Side-chain swaps in a minibinder against UPF0102 protein Q9312_07165

The starting design is a 66-residue minibinder that rests a strand and two helices against its target, the UPF0102 protein Q9312_07165 from Gammaproteobacteria.

Target sequence: MKLIQQLLKINNNTQKKGLKLESPTQKCGEYFELQAIELLQKKGFKLIARNFQCKLGEIDVIMQDSSTLVFVEVRYRKDSYHGSAEESITPSKQKKLIKTTEFFCLQNPQFQSLSKRIDVVAFNPPKVNIIHNAVVQ

Starting binder: QEITIPLFTPEQNKRMLKFAKENFGSEEVEKLAKLLESGDDEEAYDLFAEAIDKLKEKRKKKEKKQ

In silico complex, binder last:
């Protein structure tokens, strides 16, 4: 019964005291993730979470596209061999990402009825590529 | 299904420079601005992305005790 009110108090205290919940204000290393979020928001996606981390791995961005929960991997570094960001995800990283998305859904059962999909947003100068279903679960 | 969007637009370049002014040292900002003015957009991007990586490394060092 009181849990919801305590969660609301925690959110209010975070606003008042700036406790160490994730701070979206600064963060310098997050530029490309924020750009990916804005691009997807312009396409009608809604932001669910950023920088989800657990023992199994990390997810850069989590969005909702209508009735689909979209887990987004953001890439911006050039591969020195070809001079472009890698658009495909290695099999090892695919397994890790899949496990991490499953863990997120277990912790957030409110999303369990949604379809799930993994996308890539790759910053490959002079273009940005948005690749839907980059990892098939 | 792949969607391709231009990376180098005046709006995007303004955002890159604004972020740099707020987060990078003045030497890096001056280099970035000069590259953007001369239309060397890929070089500007490379400088910017490398500066982002350096900021991420500095942040990890500060928070390593956690």
């Amino acid at each position: 019964m009181k849990l919801i009110q305590q969660l609301l108090k925690i959110n209010n205290n975070t606003q008042k005291k700036g406790l160490k919940l994730e701070s979206p204000t600064q963060k310098c290393g997050e530029y490309f993730e924020l750009q990916a979020i804005e691009l997807l928001q312009k396409k009608g996606f809604k932001l669910i979470a950023r920088n989800f981390q657990c023992k199994l791995g990390e997810i850069d961005v989590i969005m909702q596209d209508s009735s689909t929960l979209v887990f987004v991997e953001v890439r911006y570094r050039k591969d020195s061999y070809h001079g472009s960001a890698e658009e495909s995800i290695t099999p090892s990283k695919q397994k890790k990402l899949i496990k991490t998305t499953e863990f997120f859904c277990l912790q957030n059962p409110q999303f369990q009825s949604l379809s799930k999909r993994i996308d890539v947003v790759a910053f490959n100068p002079p273009k940005v590529n948005i690749i839907h279903n980059a990892v098939v679960q | 299904q792949e969607i391709t969007i231009p990376l180098f637009t005046p709006e995007q370049n303004k955002r890159m420079l604004k972020f740099a002014k707020e987060n990078f040292g003045s030497e890096e900002v001056e280099k970035l601005a000069k590259l953007l003015e001369s239309g060397d957009d890929e070089e500007a991007y490379d400088l910017f992305a490398e500066a982002i990586d350096k900021l991420k490394e500095k942040r990890k060092k500060k928070e390593k005790k956690q």

The binder's opening strand pairs with the target strand around V128 and I130, and binder L7 and F8 cover target P125 and P126. Its first helix lies along target C28, Y31, Q35 and E38, while its third crosses target F32 and the loop from Y76 to K78. All structures and outcomes here are computed predictions, untested at the bench. Each mutant is made from, and compared with, the best design so far, called the parent.

Binder I52, in the third helix, sits against target G29, F32 and Y76. What does I52A do? It is expected to hurt. Alanine only grazes target C28, and binder D53 loses its hydrogen bond to target Y76. A methyl group is probably too small to fill this space.

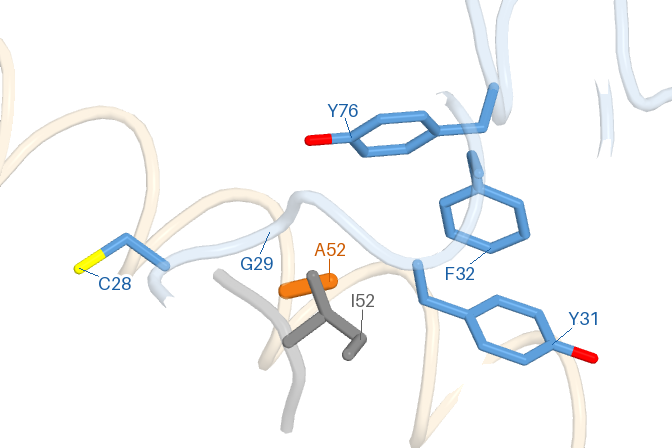
I52A near target C28, G29, Y31, F32 and Y76, with the old side chain gray, the new one orange and target residues blue. Throughout, dashed lines are the polar contacts of just the one model drawn; the text goes by what most predictions agree on, which may be fewer bonds.

One turn along, binder L55 touches target C28. How does L55F fare? The prediction hardly moves, and the parent stays. The ring meets the same cysteine and binder K56 picks up target Y76, apparently to little benefit.

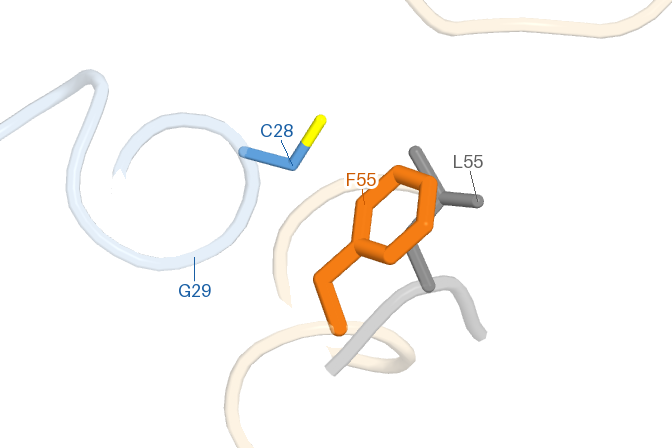
L55F with target C28 and G29.

In the first helix, binder R15 forms a salt bridge with target E38 but lies near the positive target K42. What comes of R15Y? It is expected neither to help nor to hurt. Tyrosine merely brushes target Y31 and E38. Losing an attraction and a repulsion together may even out.

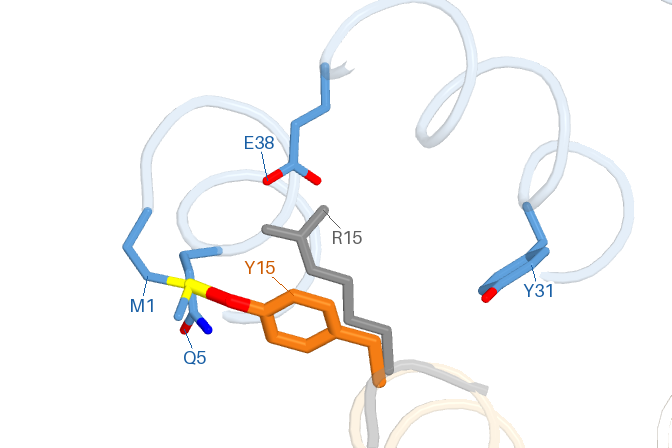
R15Y with target M1, Q5, Y31 and E38, the old binder laid onto the new pose.

Binder Y45, in the third helix, rests on target F32 and P125 and hydrogen bonds to the backbone of target Y76 and F123. What about Y45Q? This swap is expected to hurt badly, and the binder can no longer be placed reliably. Glutamine can form hydrogen bonds, but presumably cannot replace the ring's broad packing surface.

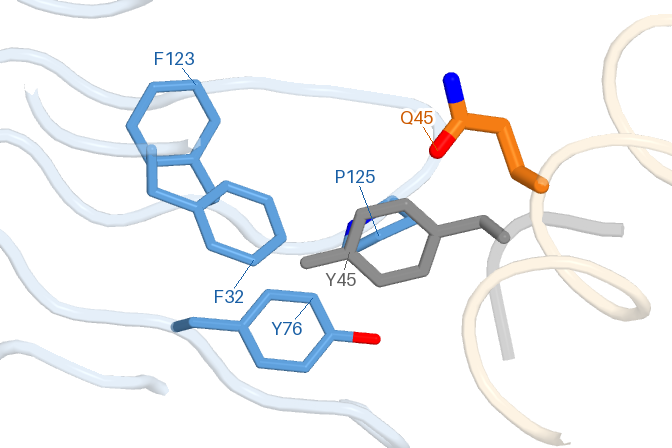
Y45Q with target F32, Y76, F123 and P125.

Back at binder R15, the salt-bridge partner of target E38, what follows from R15A? No real change is expected. Alanine makes only glancing contact with target Y31 and Q35, while binder M16 settles against that Y31. The salt bridge appears dispensable.

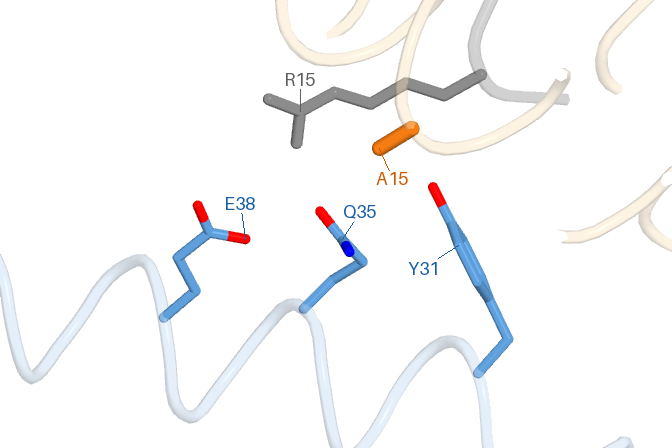
R15A with target Y31, Q35 and E38.

Y45F removes the hydroxyl through which binder Y45 bonds to the target backbone. Where does that leave the design? About level with the parent. Phenylalanine loses the hydrogen bonds but lies against target F32, F123 and P125, which suggests that the ring does most of the work.

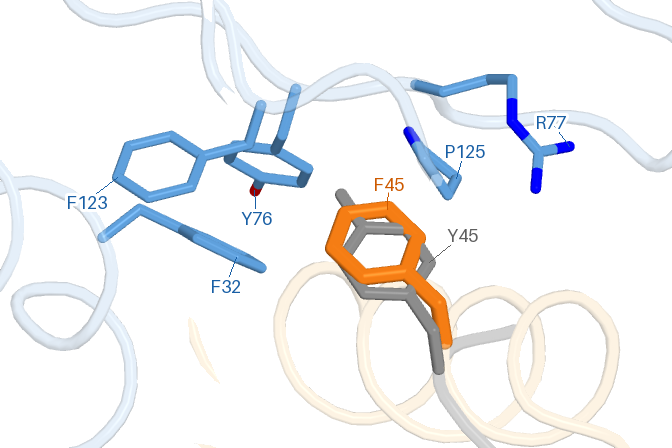
Y45F with target F32, Y76, R77, F123 and P125.

And Y45T, which puts a short, branched side chain with a hydroxyl where tyrosine meets target F32 and P125? It is expected to hurt greatly, and no trustworthy arrangement of the complex emerges. Threonine probably falls well short of the surface the ring covers.

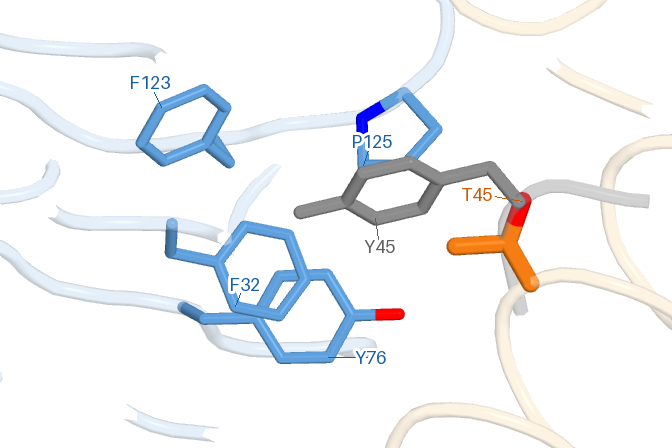
Y45T with target F32, Y76, F123 and P125.

Binder M16, in the first helix, only skims target Y31. What is the effect of M16V? The swap is expected to hurt, even though valine sits more fully against that tyrosine and binder I5 gains contact with target I130. The contacts do not explain this, though valine's poor fit to helices may contribute.

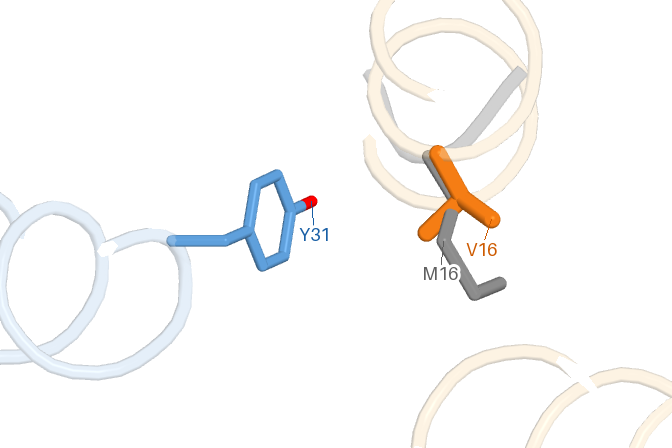
M16V with target Y31.

In the third helix, binder F48 leans on target Y31 and F32. How does F48L compare? It comes out roughly even. Leucine keeps target Y31 and lets go of F32, so a somewhat smaller hydrophobic side chain seems sufficient.

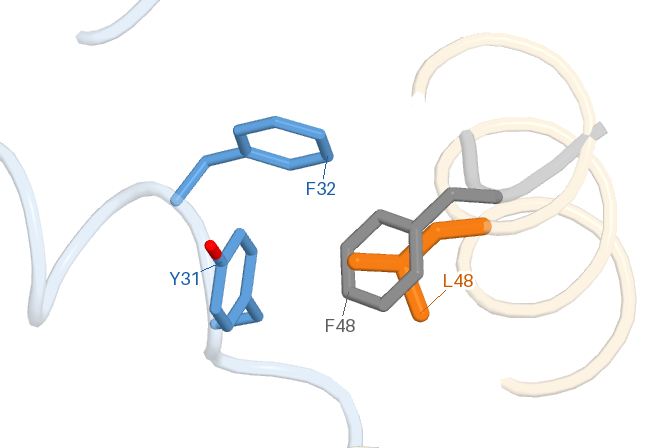
F48L with target Y31 and F32.

Y45M offers a flexible, hydrophobic chain in place of the binder ring between target F32 and P125. What happens? Methionine is expected to hurt severely, leaving the binder's placement uncertain. Hydrophobic character alone is apparently not enough here.

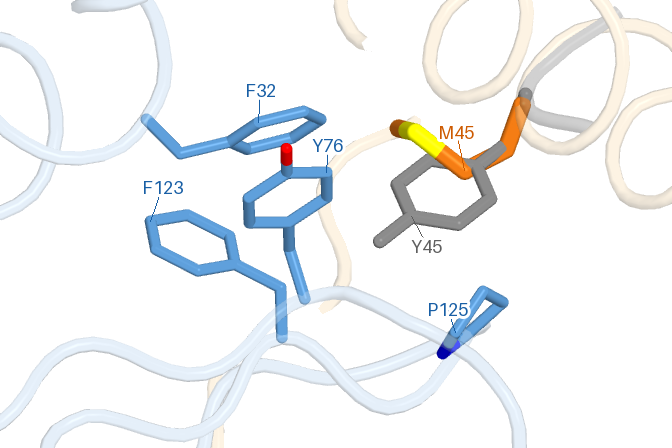
Y45M laid onto the earlier design's pose, with target F32, Y76, F123 and P125.

Binder F19 reaches from the first helix to target C28 and Y31. What does F19L bring? This mutant is expected to hurt binding. Leucine holds target Y31 but loses C28. Binder F24 and I52 now touch that cysteine, yet seemingly do not make up for a ring that spans both residues.

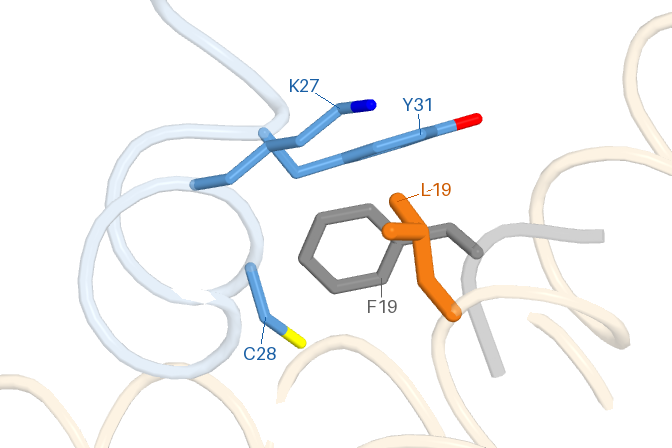
F19L with target K27, C28 and Y31.

What if the binder tyrosine lying on target F32 and P125 becomes leucine, in Y45L? The swap is expected to hurt a great deal, and it yields no dependable model of the complex. With only phenylalanine matching tyrosine, the site likely needs a flat aromatic ring.

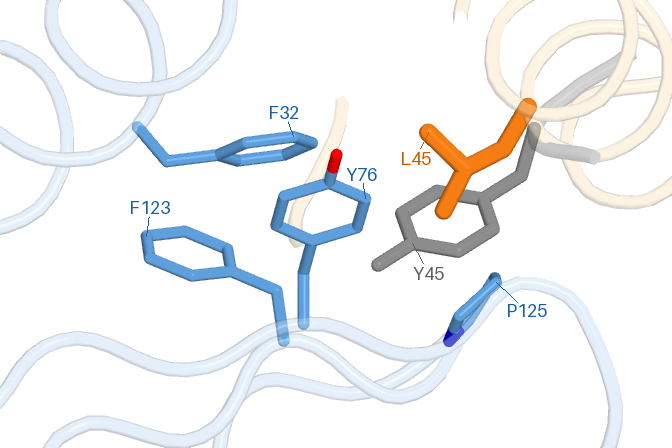
Y45L with target F32, Y76, F123 and P125.

F48W enlarges the binder ring that contacts target Y31 and F32. How does the design respond? Tryptophan is expected to hurt sharply. There is no reliable structure to read contacts from, but since leucine is tolerated, the double ring may simply be too bulky.

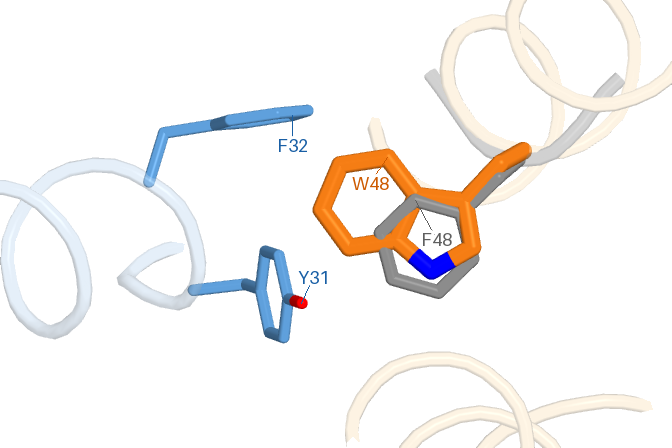
F48W laid onto the earlier design's pose, with target Y31 and F32.

Binder A49, in the third helix, tucks against target F32 and Y76. What does A49G change? Removing the methyl group is expected to hurt. Glycine scarcely reaches target F32, Y76 and R77, so it probably leaves a gap, and it may also loosen the helix.

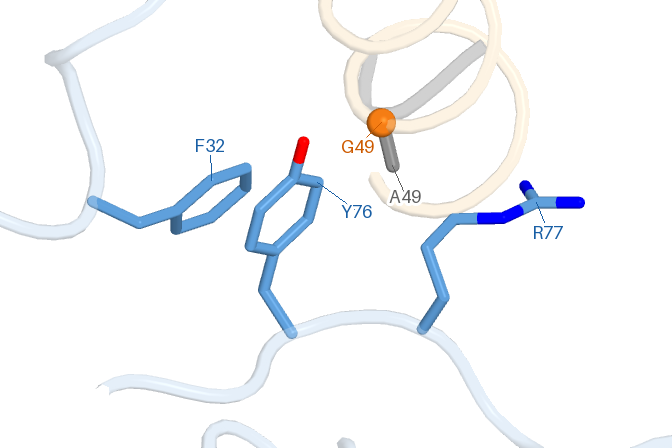
A49G with target F32, Y76 and R77.

Return to binder I52 and its contacts with target G29, F32 and Y76. What does I52Y do? It is expected to help, and this mutant becomes the parent. Tyrosine keeps those contacts, adds target Y31, and hydrogen bonds to the backbone of target G29, E30 and Y31. Its ring likely fills the space while its hydroxyl satisfies backbone groups at the start of the target helix. That seems to outweigh two losses: binder A49 leaves target F32, and binder K56 gives up its salt bridge with target E33.

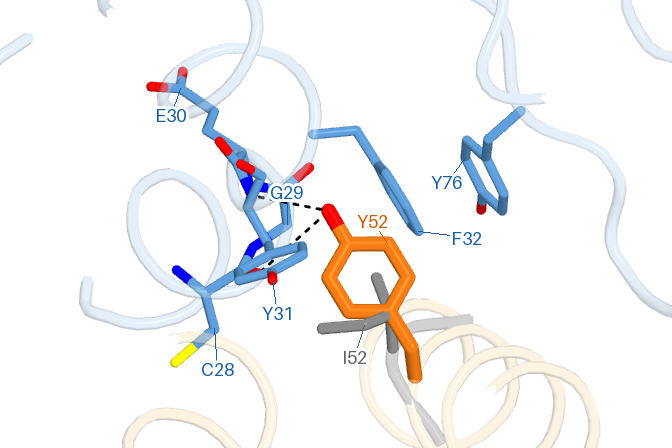
I52Y with target C28, G29, E30, Y31, F32 and Y76.

In this parent, binder A49 touches target K78. How does A49V turn out? Valine is expected to help, making I52Y+A49V the parent. It reaches target F32 and Y76, and binder D46 forms a salt bridge with target K78. Taken with the glycine result, this suggests that a little more hydrophobic bulk fills the site better.

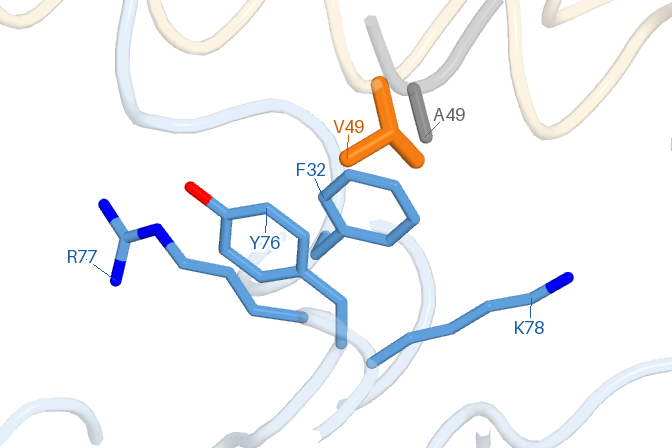
A49V with target F32, Y76, R77 and K78.

Binder K64, near the end of the third helix, has no lasting contact with the target. What results from K64L? It is expected to make little difference, and the parent stays. Binder F19 gains contact with target K27, but the leucine finds no steady partner, probably because it lies outside the interface.

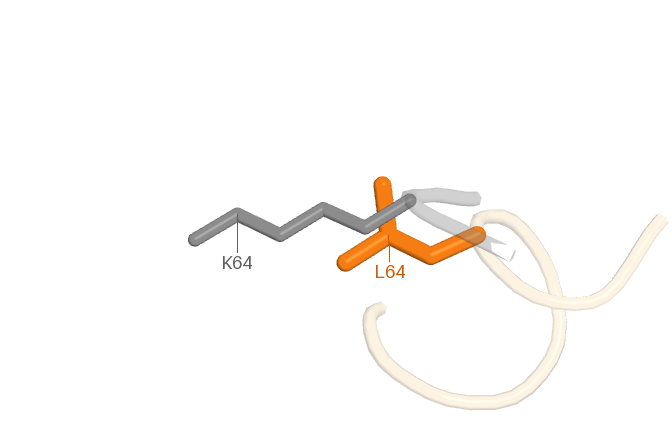
K64L, with no target residue close enough to be drawn.

The best design overall is I52Y+A49V. Together these swaps are expected to help greatly relative to the start, and the interface is modelled with confidence.

Final binder: QEITIPLFTPEQNKRMLKFAKENFGSEEVEKLAKLLESGDDEEAYDLFVEAYDKLKEKRKKKEKKQ

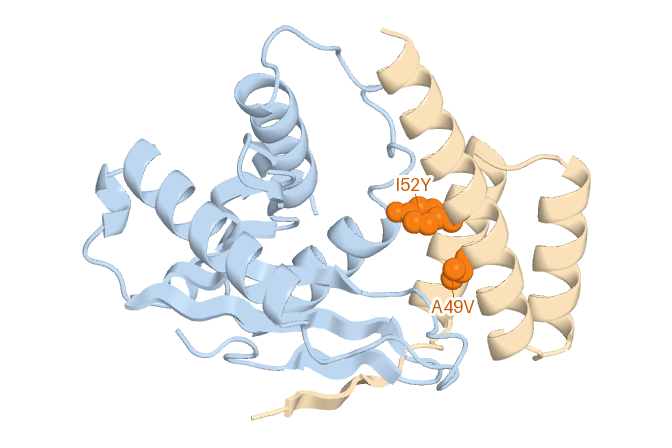
The whole final complex, with the target pale blue, the binder pale orange and the side chains changed by I52Y+A49V as orange spheres.

The predictions favor a binder whose third helix fits closely around target Y31, F32 and Y76. On that helix they call for an aromatic ring at 45, either tyrosine or phenylalanine, along with phenylalanine or leucine at 48 and a tyrosine at 52 that reaches the target backbone. Valine is preferred at 49, at least alongside binder Y52. In the first helix, they favor keeping binder F19 and M16. The strand pairing and the contacts of binder L7 and F8 persist in the final design, though no swap probes them, while the swaps at binder 15, 55 and 64 matter little. The predictions argue most strongly against a nonaromatic residue at binder 45 or tryptophan at 48, and also against valine at 16, leucine at 19, glycine at 49 and alanine at 52.